Fitting a nanobody to a bacterial acylphosphatase

How does a protein grip a surface that offers bare backbone, positive charge and aromatic rings side by side? That was the problem posed by this site on an acylphosphatase from Bacillaceae. Backbone takes hydrogen bonds, arginines attract acids, and rings pair with greasy side chains, all within a small patch.

The target sequence was: MECWLMKVYGRVQGVGFRYFTQTEALTLNINGWAKNEDDGTVTVYAIGTASSLEAFLTKVETGPPFAKVKKVTVNKQEEWTNPSTFQIR

The starting nanobody was: QVQLQESGGGLVQAGGSLRLSCAASGRTSGIITMAWFRQTPGKEREFVAAIELFDGQPLYADSVKGRLTISRGNAKNTVSLQMNVLKPDDTAVYYCAAYWGTPTDSKLYWGQGTQVTVSS

Predicted starting complex, target first:
């Protein structure tokens, strides 16, 4: 189990990105949350197996239909708590 | 099944205003985002604006920022596009679109379009 903190840049707010992310997380057994930030980015906190997180990152890089993802940065976390769900914040 | 119906298009002089509306009907509880696109003959559809129905978070194309405002309407599952300071370059067919989804399925729906013509 690993924890990745991702920052998503681009046309990513107002387009259902957090819902899309939650739906993909459910499919991949990823826990965590997605949050719109004041700077126009989306923060995604994701916990799962390494292989599930790699698949999840690919989905995040694609995004929902109205999104245009410009860049995703990933920072692996050393300490984390596993939430039981994937929340939209 | 979701059906989208645009209204409010028409002819307006440059500098004028129009308000477009889009009403969704059918299985609307799954609609996540509604959006406006526009198209001129011979060109691809261009993104104009979108809004998440959950919290009203809008997004605008750079070409329309400050002149166009997308909002949720008073009626359920309705969005509007307030178009101010219109220019001849805004002449296009305006299409409503909806991103519909459940945890196991997703679909994209389009309206038939409404013509906006801005005369100089």
């Amino acid at each position: 189990m690993e924890c990745w903190l991702m920052k998503v840049y681009g046309r990513v707010q107002g387009v259902g990105f957090r819902y899309f992310t939650q739906t993909e997380a459910l499919t991949l057994n990823i826990n965590g949350w997605a949050k719109n930030e004041d700077d126009g980015t989306v923060t995604v906190y994701a916990i799962g197996t390494a292989s599930s997180l790699e698949a999840f990152l690919t989905k995040v890089e694609t995004g929902p239909p109205f999104a245009k993802v410009k860049k995703v940065t990933v920072n692996k976390q050393e300490e984390w708590t596993n939430p039981s769900t994937f929340q939209i914040r | 099944q979701v059906q989208l119906q645009e209204s409010g298009g028409g002819l307006v002089q440059a500098g004028g205003s129009l308000r477009l509306s889009c009403a969704a009907s059918g299985r609307t509880s799954g609609i996540i985002t509604m959006a406006w696109f526009r198209q001129t003959p011979g060109k691809e559809r261009e993104f104009v604006a979108a809004i998440e129905l959950f919290d009203g978070q809008p997004l605008y194309a750079d070409s329309v920022k400050g002149r166009l405002t997308i909002s949720r309407g008073n009626a359920k599952n309705t969005v509007s596009l307030q178009m101010n300071v219109l220019k001849p370059d805004d002449t296009a067919v305006y299409y409503c679109a909806a991103y519909w989804g459940t945890p196991t399925d997703s679909k994209l729906y389009w309206g038939q379009g409404t013509q906006v013509t801005v005369s100089s």

Every structure here was computed, and every outcome came from comparing predictions rather than measurements. In each round, a script made one or two swaps in the best design so far, which I'll call the baseline. Numbering ran sequentially along each chain, without an antibody scheme.

We began in the binder's CDR3 with L108Y, where leucine lay against the target's P65 and F66. With tyrosine introduced, the predicted verdict for binding was impairment. No reliable pose emerged, so I can only suggest that the ring was too bulky for that spot.

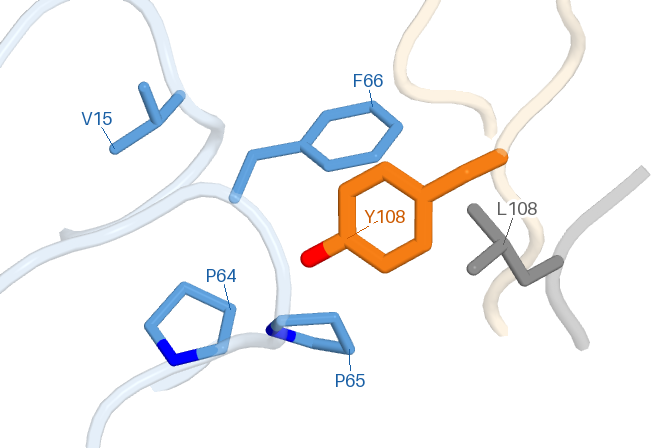
L108Y is shown with the old side chain in gray, the new one in orange, and target residues V15, P64, P65 and F66 in blue. Throughout, dashed lines are the polar contacts of just the one model drawn; only those that persist from model to model count as bonds in the text.

Next came I32M in CDR1, whose isoleucine rested on the target's Y19. Set against the baseline, this variant was predicted to bind far more weakly. It could not be placed with confidence. Perhaps a long, flexible methionine was a poor substitute for a compact, branched side chain.

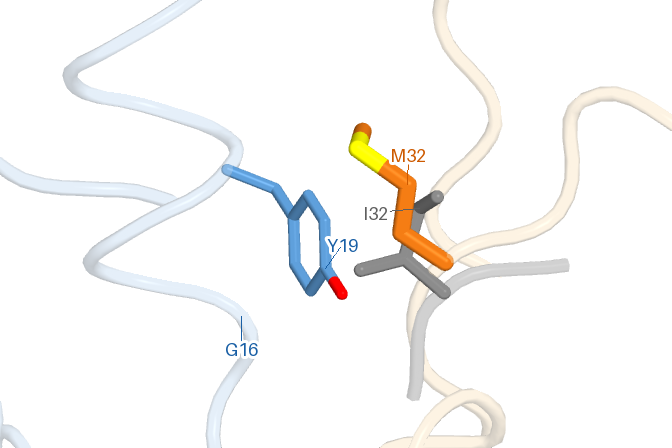
I32M appears beside target residues G16 and Y19.

Round three tried G101L in CDR3, where glycine had hydrogen bonded through its backbone to the target's Y19. With leucine in place, modelled binding was far stronger, and this became the baseline. The new side chain lay against Y19 and T23 on the target helix, although the binder's T33 lost a hydrogen bond to the backbone of target V15. Burying helix surface that glycine could not cover probably outweighed that loss.

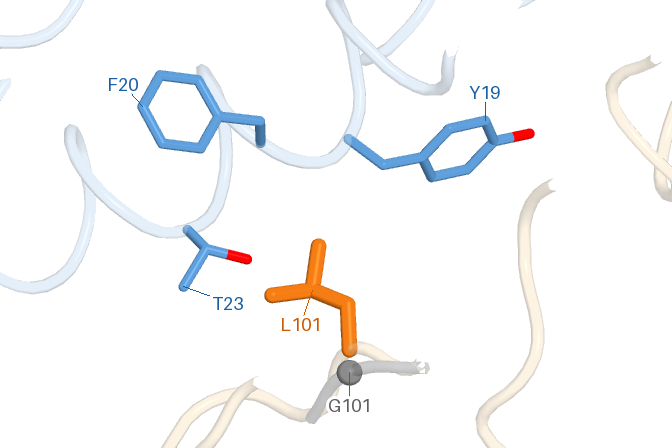
G101L is drawn with target residues Y19, F20 and T23.

Then came A97L, at a CDR3 alanine that touched the target's F66. The computed verdict on this swap was severe impairment. Leucine still touched F66, so the contacts alone did not explain the drop. There may have been room for little more than a methyl group.

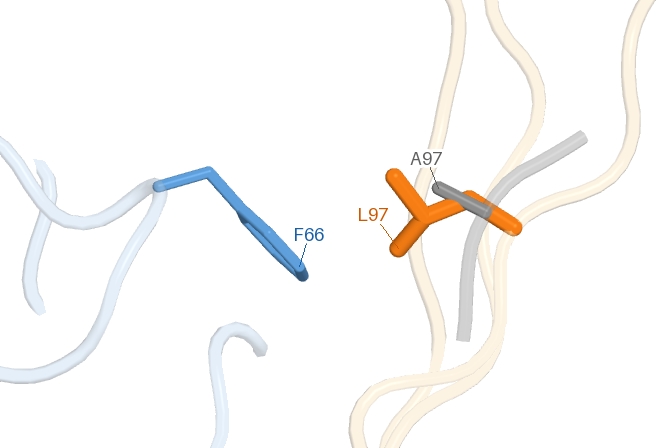
A97L is shown next to the target's F66.

Round five made the swap L101M, replacing the leucine that covered the target's Y19 and T23. So, variant versus baseline: the variant was expected to bind much more weakly. Methionine met the target's F20, T23 and E24 but left Y19. Elsewhere, the binder's T33 and E52 gained hydrogen bonds to the target backbone, and its L59 reached target G14. Those gains apparently could not make up for leucine's fit against Y19.

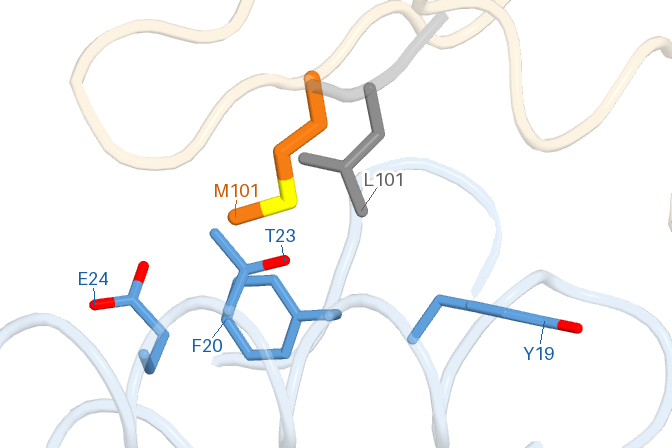
L101M appears with target residues Y19, F20, T23 and E24.

E52L took us to CDR2. The glutamate sat against the target's G14 and G16, hydrogen bonded to the G16 backbone and formed a salt bridge with R18. With leucine there, predicted binding was far weaker than the baseline's. Leucine touched only the target's Y19, and the binder's D55 also lost its bridge to R18. A carboxylate can accept backbone hydrogen bonds while pairing with arginine, and the likely trouble was that a hydrocarbon can do neither.

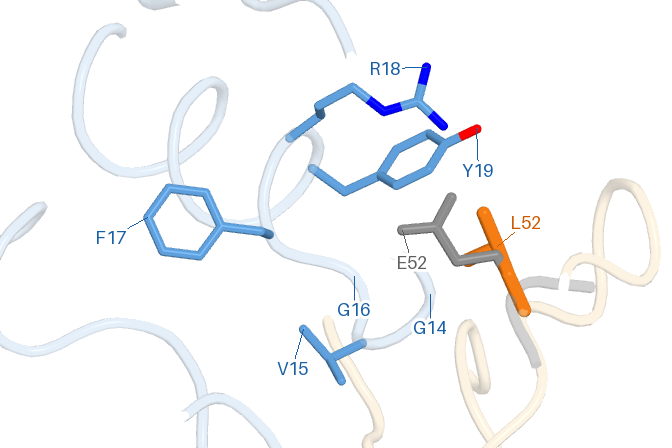
E52L is drawn beside the target stretch from G14 to Y19.

Round seven combined L59F and L101Y. The first leucine had touched the target's R11, and the second its Y19 and T23. With both swaps introduced, the prediction was a large impairment. F59 contacted target R11 and Q13, while Y101 met target F20 and T23 and hydrogen bonded to E24. The binder's I51 gained a backbone hydrogen bond with target G14 and its P103 reached T23, but its Q57 lost a hydrogen bond to Q13. Like methionine, tyrosine at 101 had left Y19, which may have mattered, though neither swap could be blamed alone.

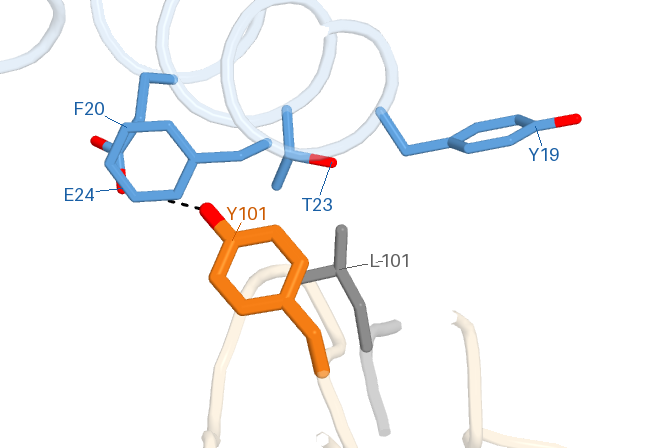
L101Y is shown with target residues Y19, F20, T23 and E24.

I32V then trimmed one carbon from the isoleucine lying on the target's Y19. Side by side, variant and baseline were predicted to bind about equally, and isoleucine stayed. Valine kept the Y19 contact, plausibly because it shares isoleucine's branching close to the backbone.

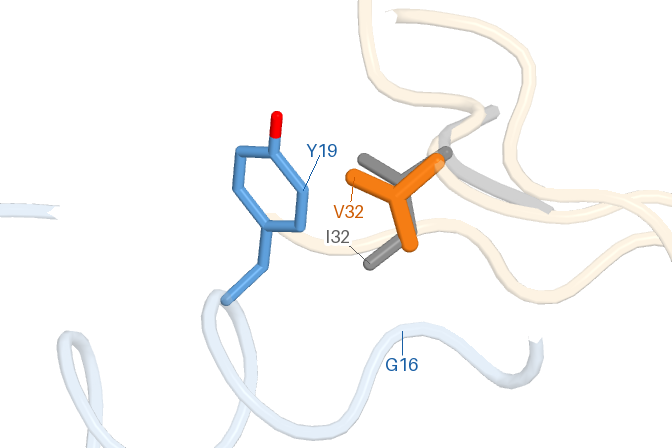
I32V appears with the target's G16 and Y19.

Round nine tried L59D, at the CDR2 leucine that leaned on the target's R11. With aspartate in place, computed binding was stronger, and the swap joined G101L in the baseline. Aspartate still lay against R11, while the binder's Q57 lost its hydrogen bond to target Q13. A negative charge near arginine was a plausible source of the gain, although no salt bridge appeared between them.

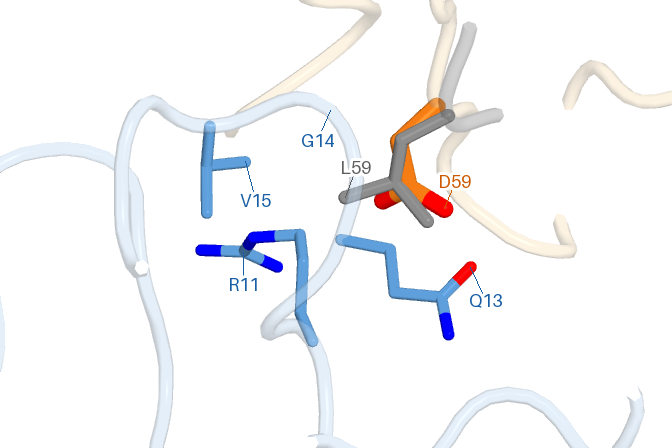
L59D is drawn with target residues R11, Q13, G14 and V15.

E52T followed, replacing the glutamate that engaged the target's G14, G16 and R18. For threonine, the modelled verdict was impairment. It hydrogen bonded to the backbone of target G14 and touched Y19, and the binder's Y99 picked up target F20. But the salt bridge from position 52 was gone, suggesting that a short, neutral side chain could do only part of glutamate's job.

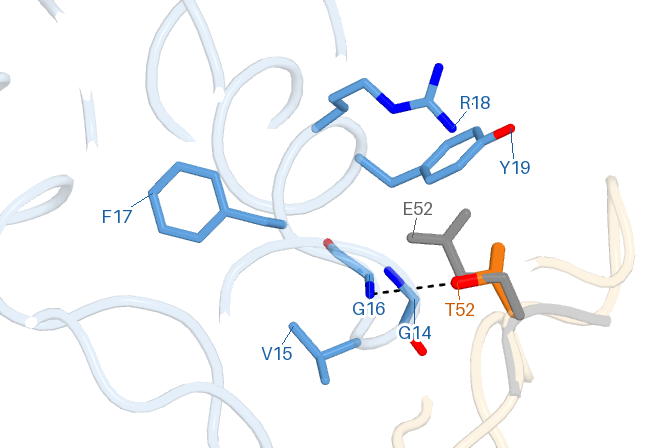
E52T is shown alongside target residues G14 through Y19.

Round eleven brought Y99I in CDR3, where tyrosine spanned the target's P64, P65 and F66. Compared with the baseline, the variant was predicted to bind far more weakly. Isoleucine kept F66 but reached neither proline. Aromatic faces sit well against proline rings, and losing that pairing probably accounted for the cost.

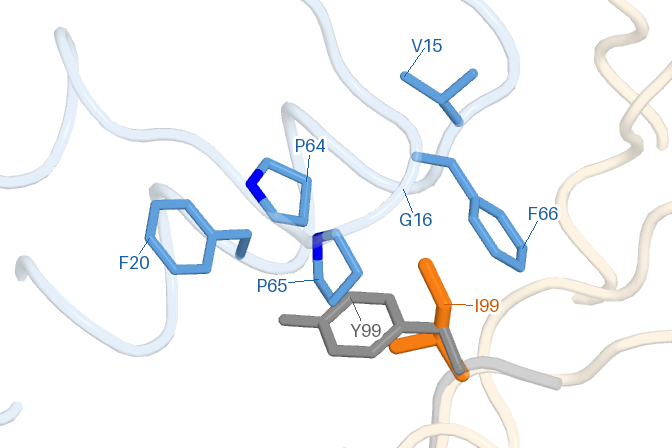
Y99I appears with target residues including F20, P64, P65 and F66.

I32Y put a ring in place of the isoleucine beside the target's Y19. With that tyrosine present, expected binding was much weaker than the baseline's. There was no trustworthy pose to inspect. Taken with methionine and valine, the result suggested that this position suited compact, branched residues.

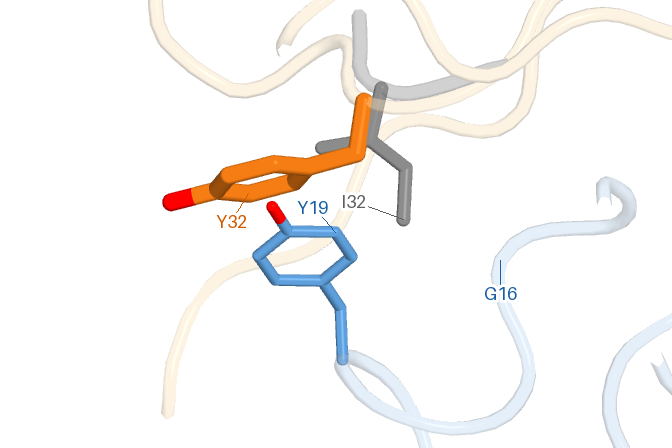
I32Y is drawn near target residues G16 and Y19.

Round thirteen paired Q57V with P58T in CDR2. The glutamine had rested on the target's G14, which the proline only grazed. Once both were introduced, the predicted verdict was improvement, and the pair entered the baseline. V57 lay against target Q13 and G14, T58 just brushed them, and the binder's E52 gained hydrogen bonds to the backbone of target G14 and V15. The two loops may have settled together more closely, but I can't assign the credit to either swap.

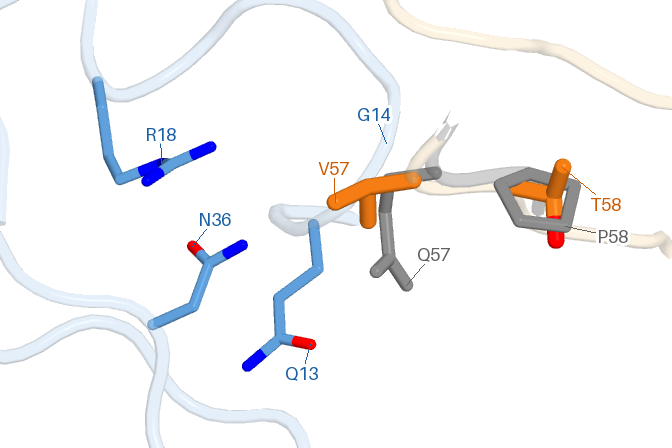
Q57V and P58T are shown with target residues Q13, G14, R18 and N36.

Next was T33D in CDR1. Threonine touched the target's V15 and F66 and hydrogen bonded to its G16 backbone. So, aspartate versus the baseline: they were computed to bind about the same, and threonine stayed. Aspartate reproduced those contacts, which was presumably why little changed.

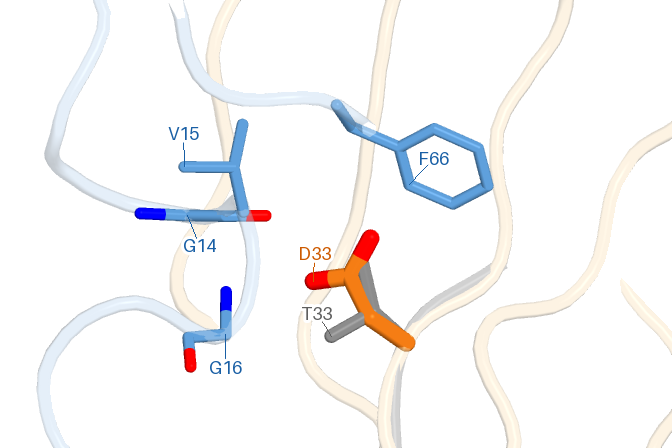
T33D appears with target residues G14, V15, G16 and F66.

T102S altered a CDR3 threonine that only skimmed the target's T23. With serine in place, predicted binding roughly matched the baseline, and the swap was not kept. Serine's contact with T23 was just as faint, so the missing methyl group had probably contributed little.

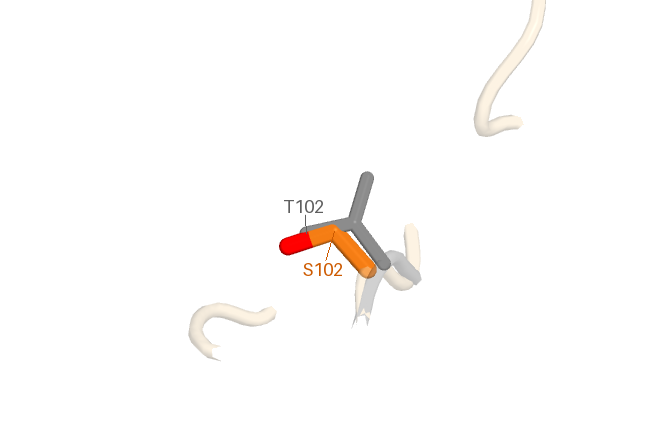
T102S is shown with no target residue near enough to be drawn.

Round sixteen combined I32V and T33V. The isoleucine had touched the target's Y19, while the threonine met its V15 and F66 and bonded to the G16 backbone. With two valines introduced, the modelled verdict was essentially no change, and the baseline stood. V32 made no consistent target contact, and V33 kept V15 and F66 without the hydrogen bond. Neither lost interaction seemed essential in this setting.

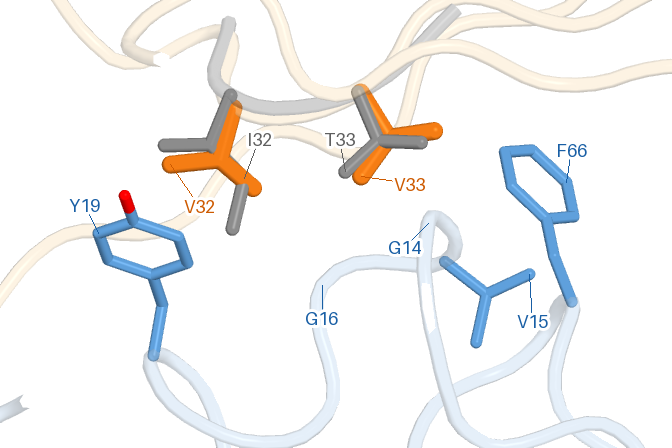
I32V and T33V are drawn with target residues G14, V15, G16, Y19 and F66.

Then came E52I. By now this glutamate hydrogen bonded to the backbone of target G14, V15 and G16, touched Y19 and bridged to R18. Against the baseline, the variant was expected to bind far more weakly. Isoleucine retained contact with G14 and Y19 but made none of the polar bonds. As with leucine, nonpolar contact apparently could not replace them.

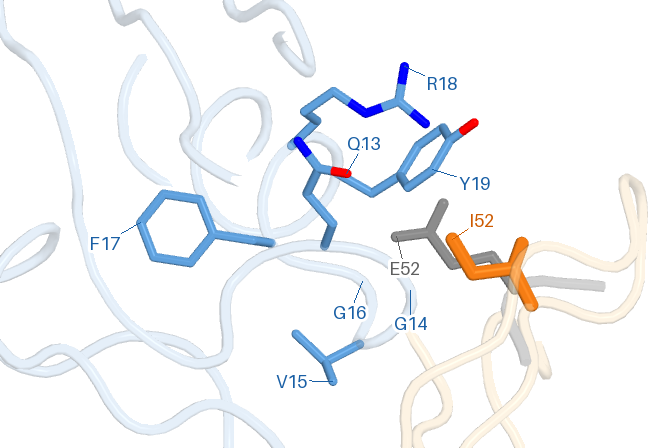
E52I appears beside the target stretch from Q13 to Y19.

The best design overall was therefore the one from round thirteen, carrying Q57V, P58T, L59D and G101L. It was predicted to bind far better than the starting nanobody, and its interface was modelled with confidence.

Its sequence was: QVQLQESGGGLVQAGGSLRLSCAASGRTSGIITMAWFRQTPGKEREFVAAIELFDGVTDYADSVKGRLTISRGNAKNTVSLQMNVLKPDDTAVYYCAAYWLTPTDSKLYWGQGTQVTVSS

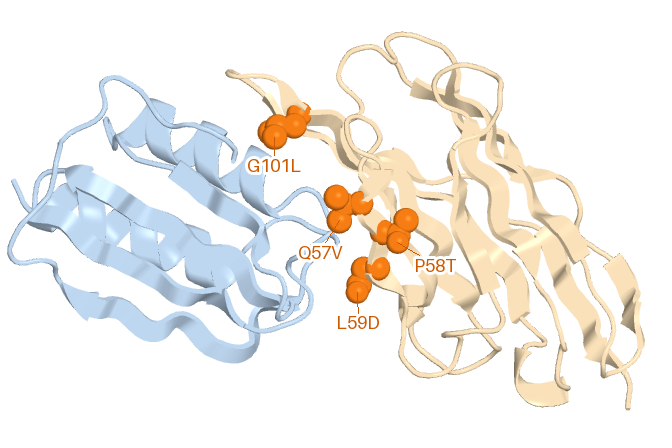
The whole final complex is shown with the target in pale blue, the binder in pale orange, and side chains that differ from the start as orange spheres.

So what did this target want? Around its G14 to G16 backbone and R18, the predictions favored glutamate at binder position 52, with the binder's D55 supplying another salt bridge. They preferred aspartate to leucine at 59, beside the target's R11, and favored V57 and T58 as a pair near its Q13 and G14.

On the aromatic surfaces, the predictions favored particular shapes: leucine at binder position 101 against the target's Y19 and T23, tyrosine at 99 across its P64, P65 and F66, and a small alanine at 97 and leucine at 108 beside F66. Binder position 32 accepted isoleucine or valine, while 33 and 102 tolerated the modest swaps tried.

The swaps to avoid, according to these predictions, were those that removed the binder's acid at 52 or its ring at 99, put a longer or bulkier side chain at 32, 97 or 108, or traded leucine at 101 for a residue that strayed from the target's Y19.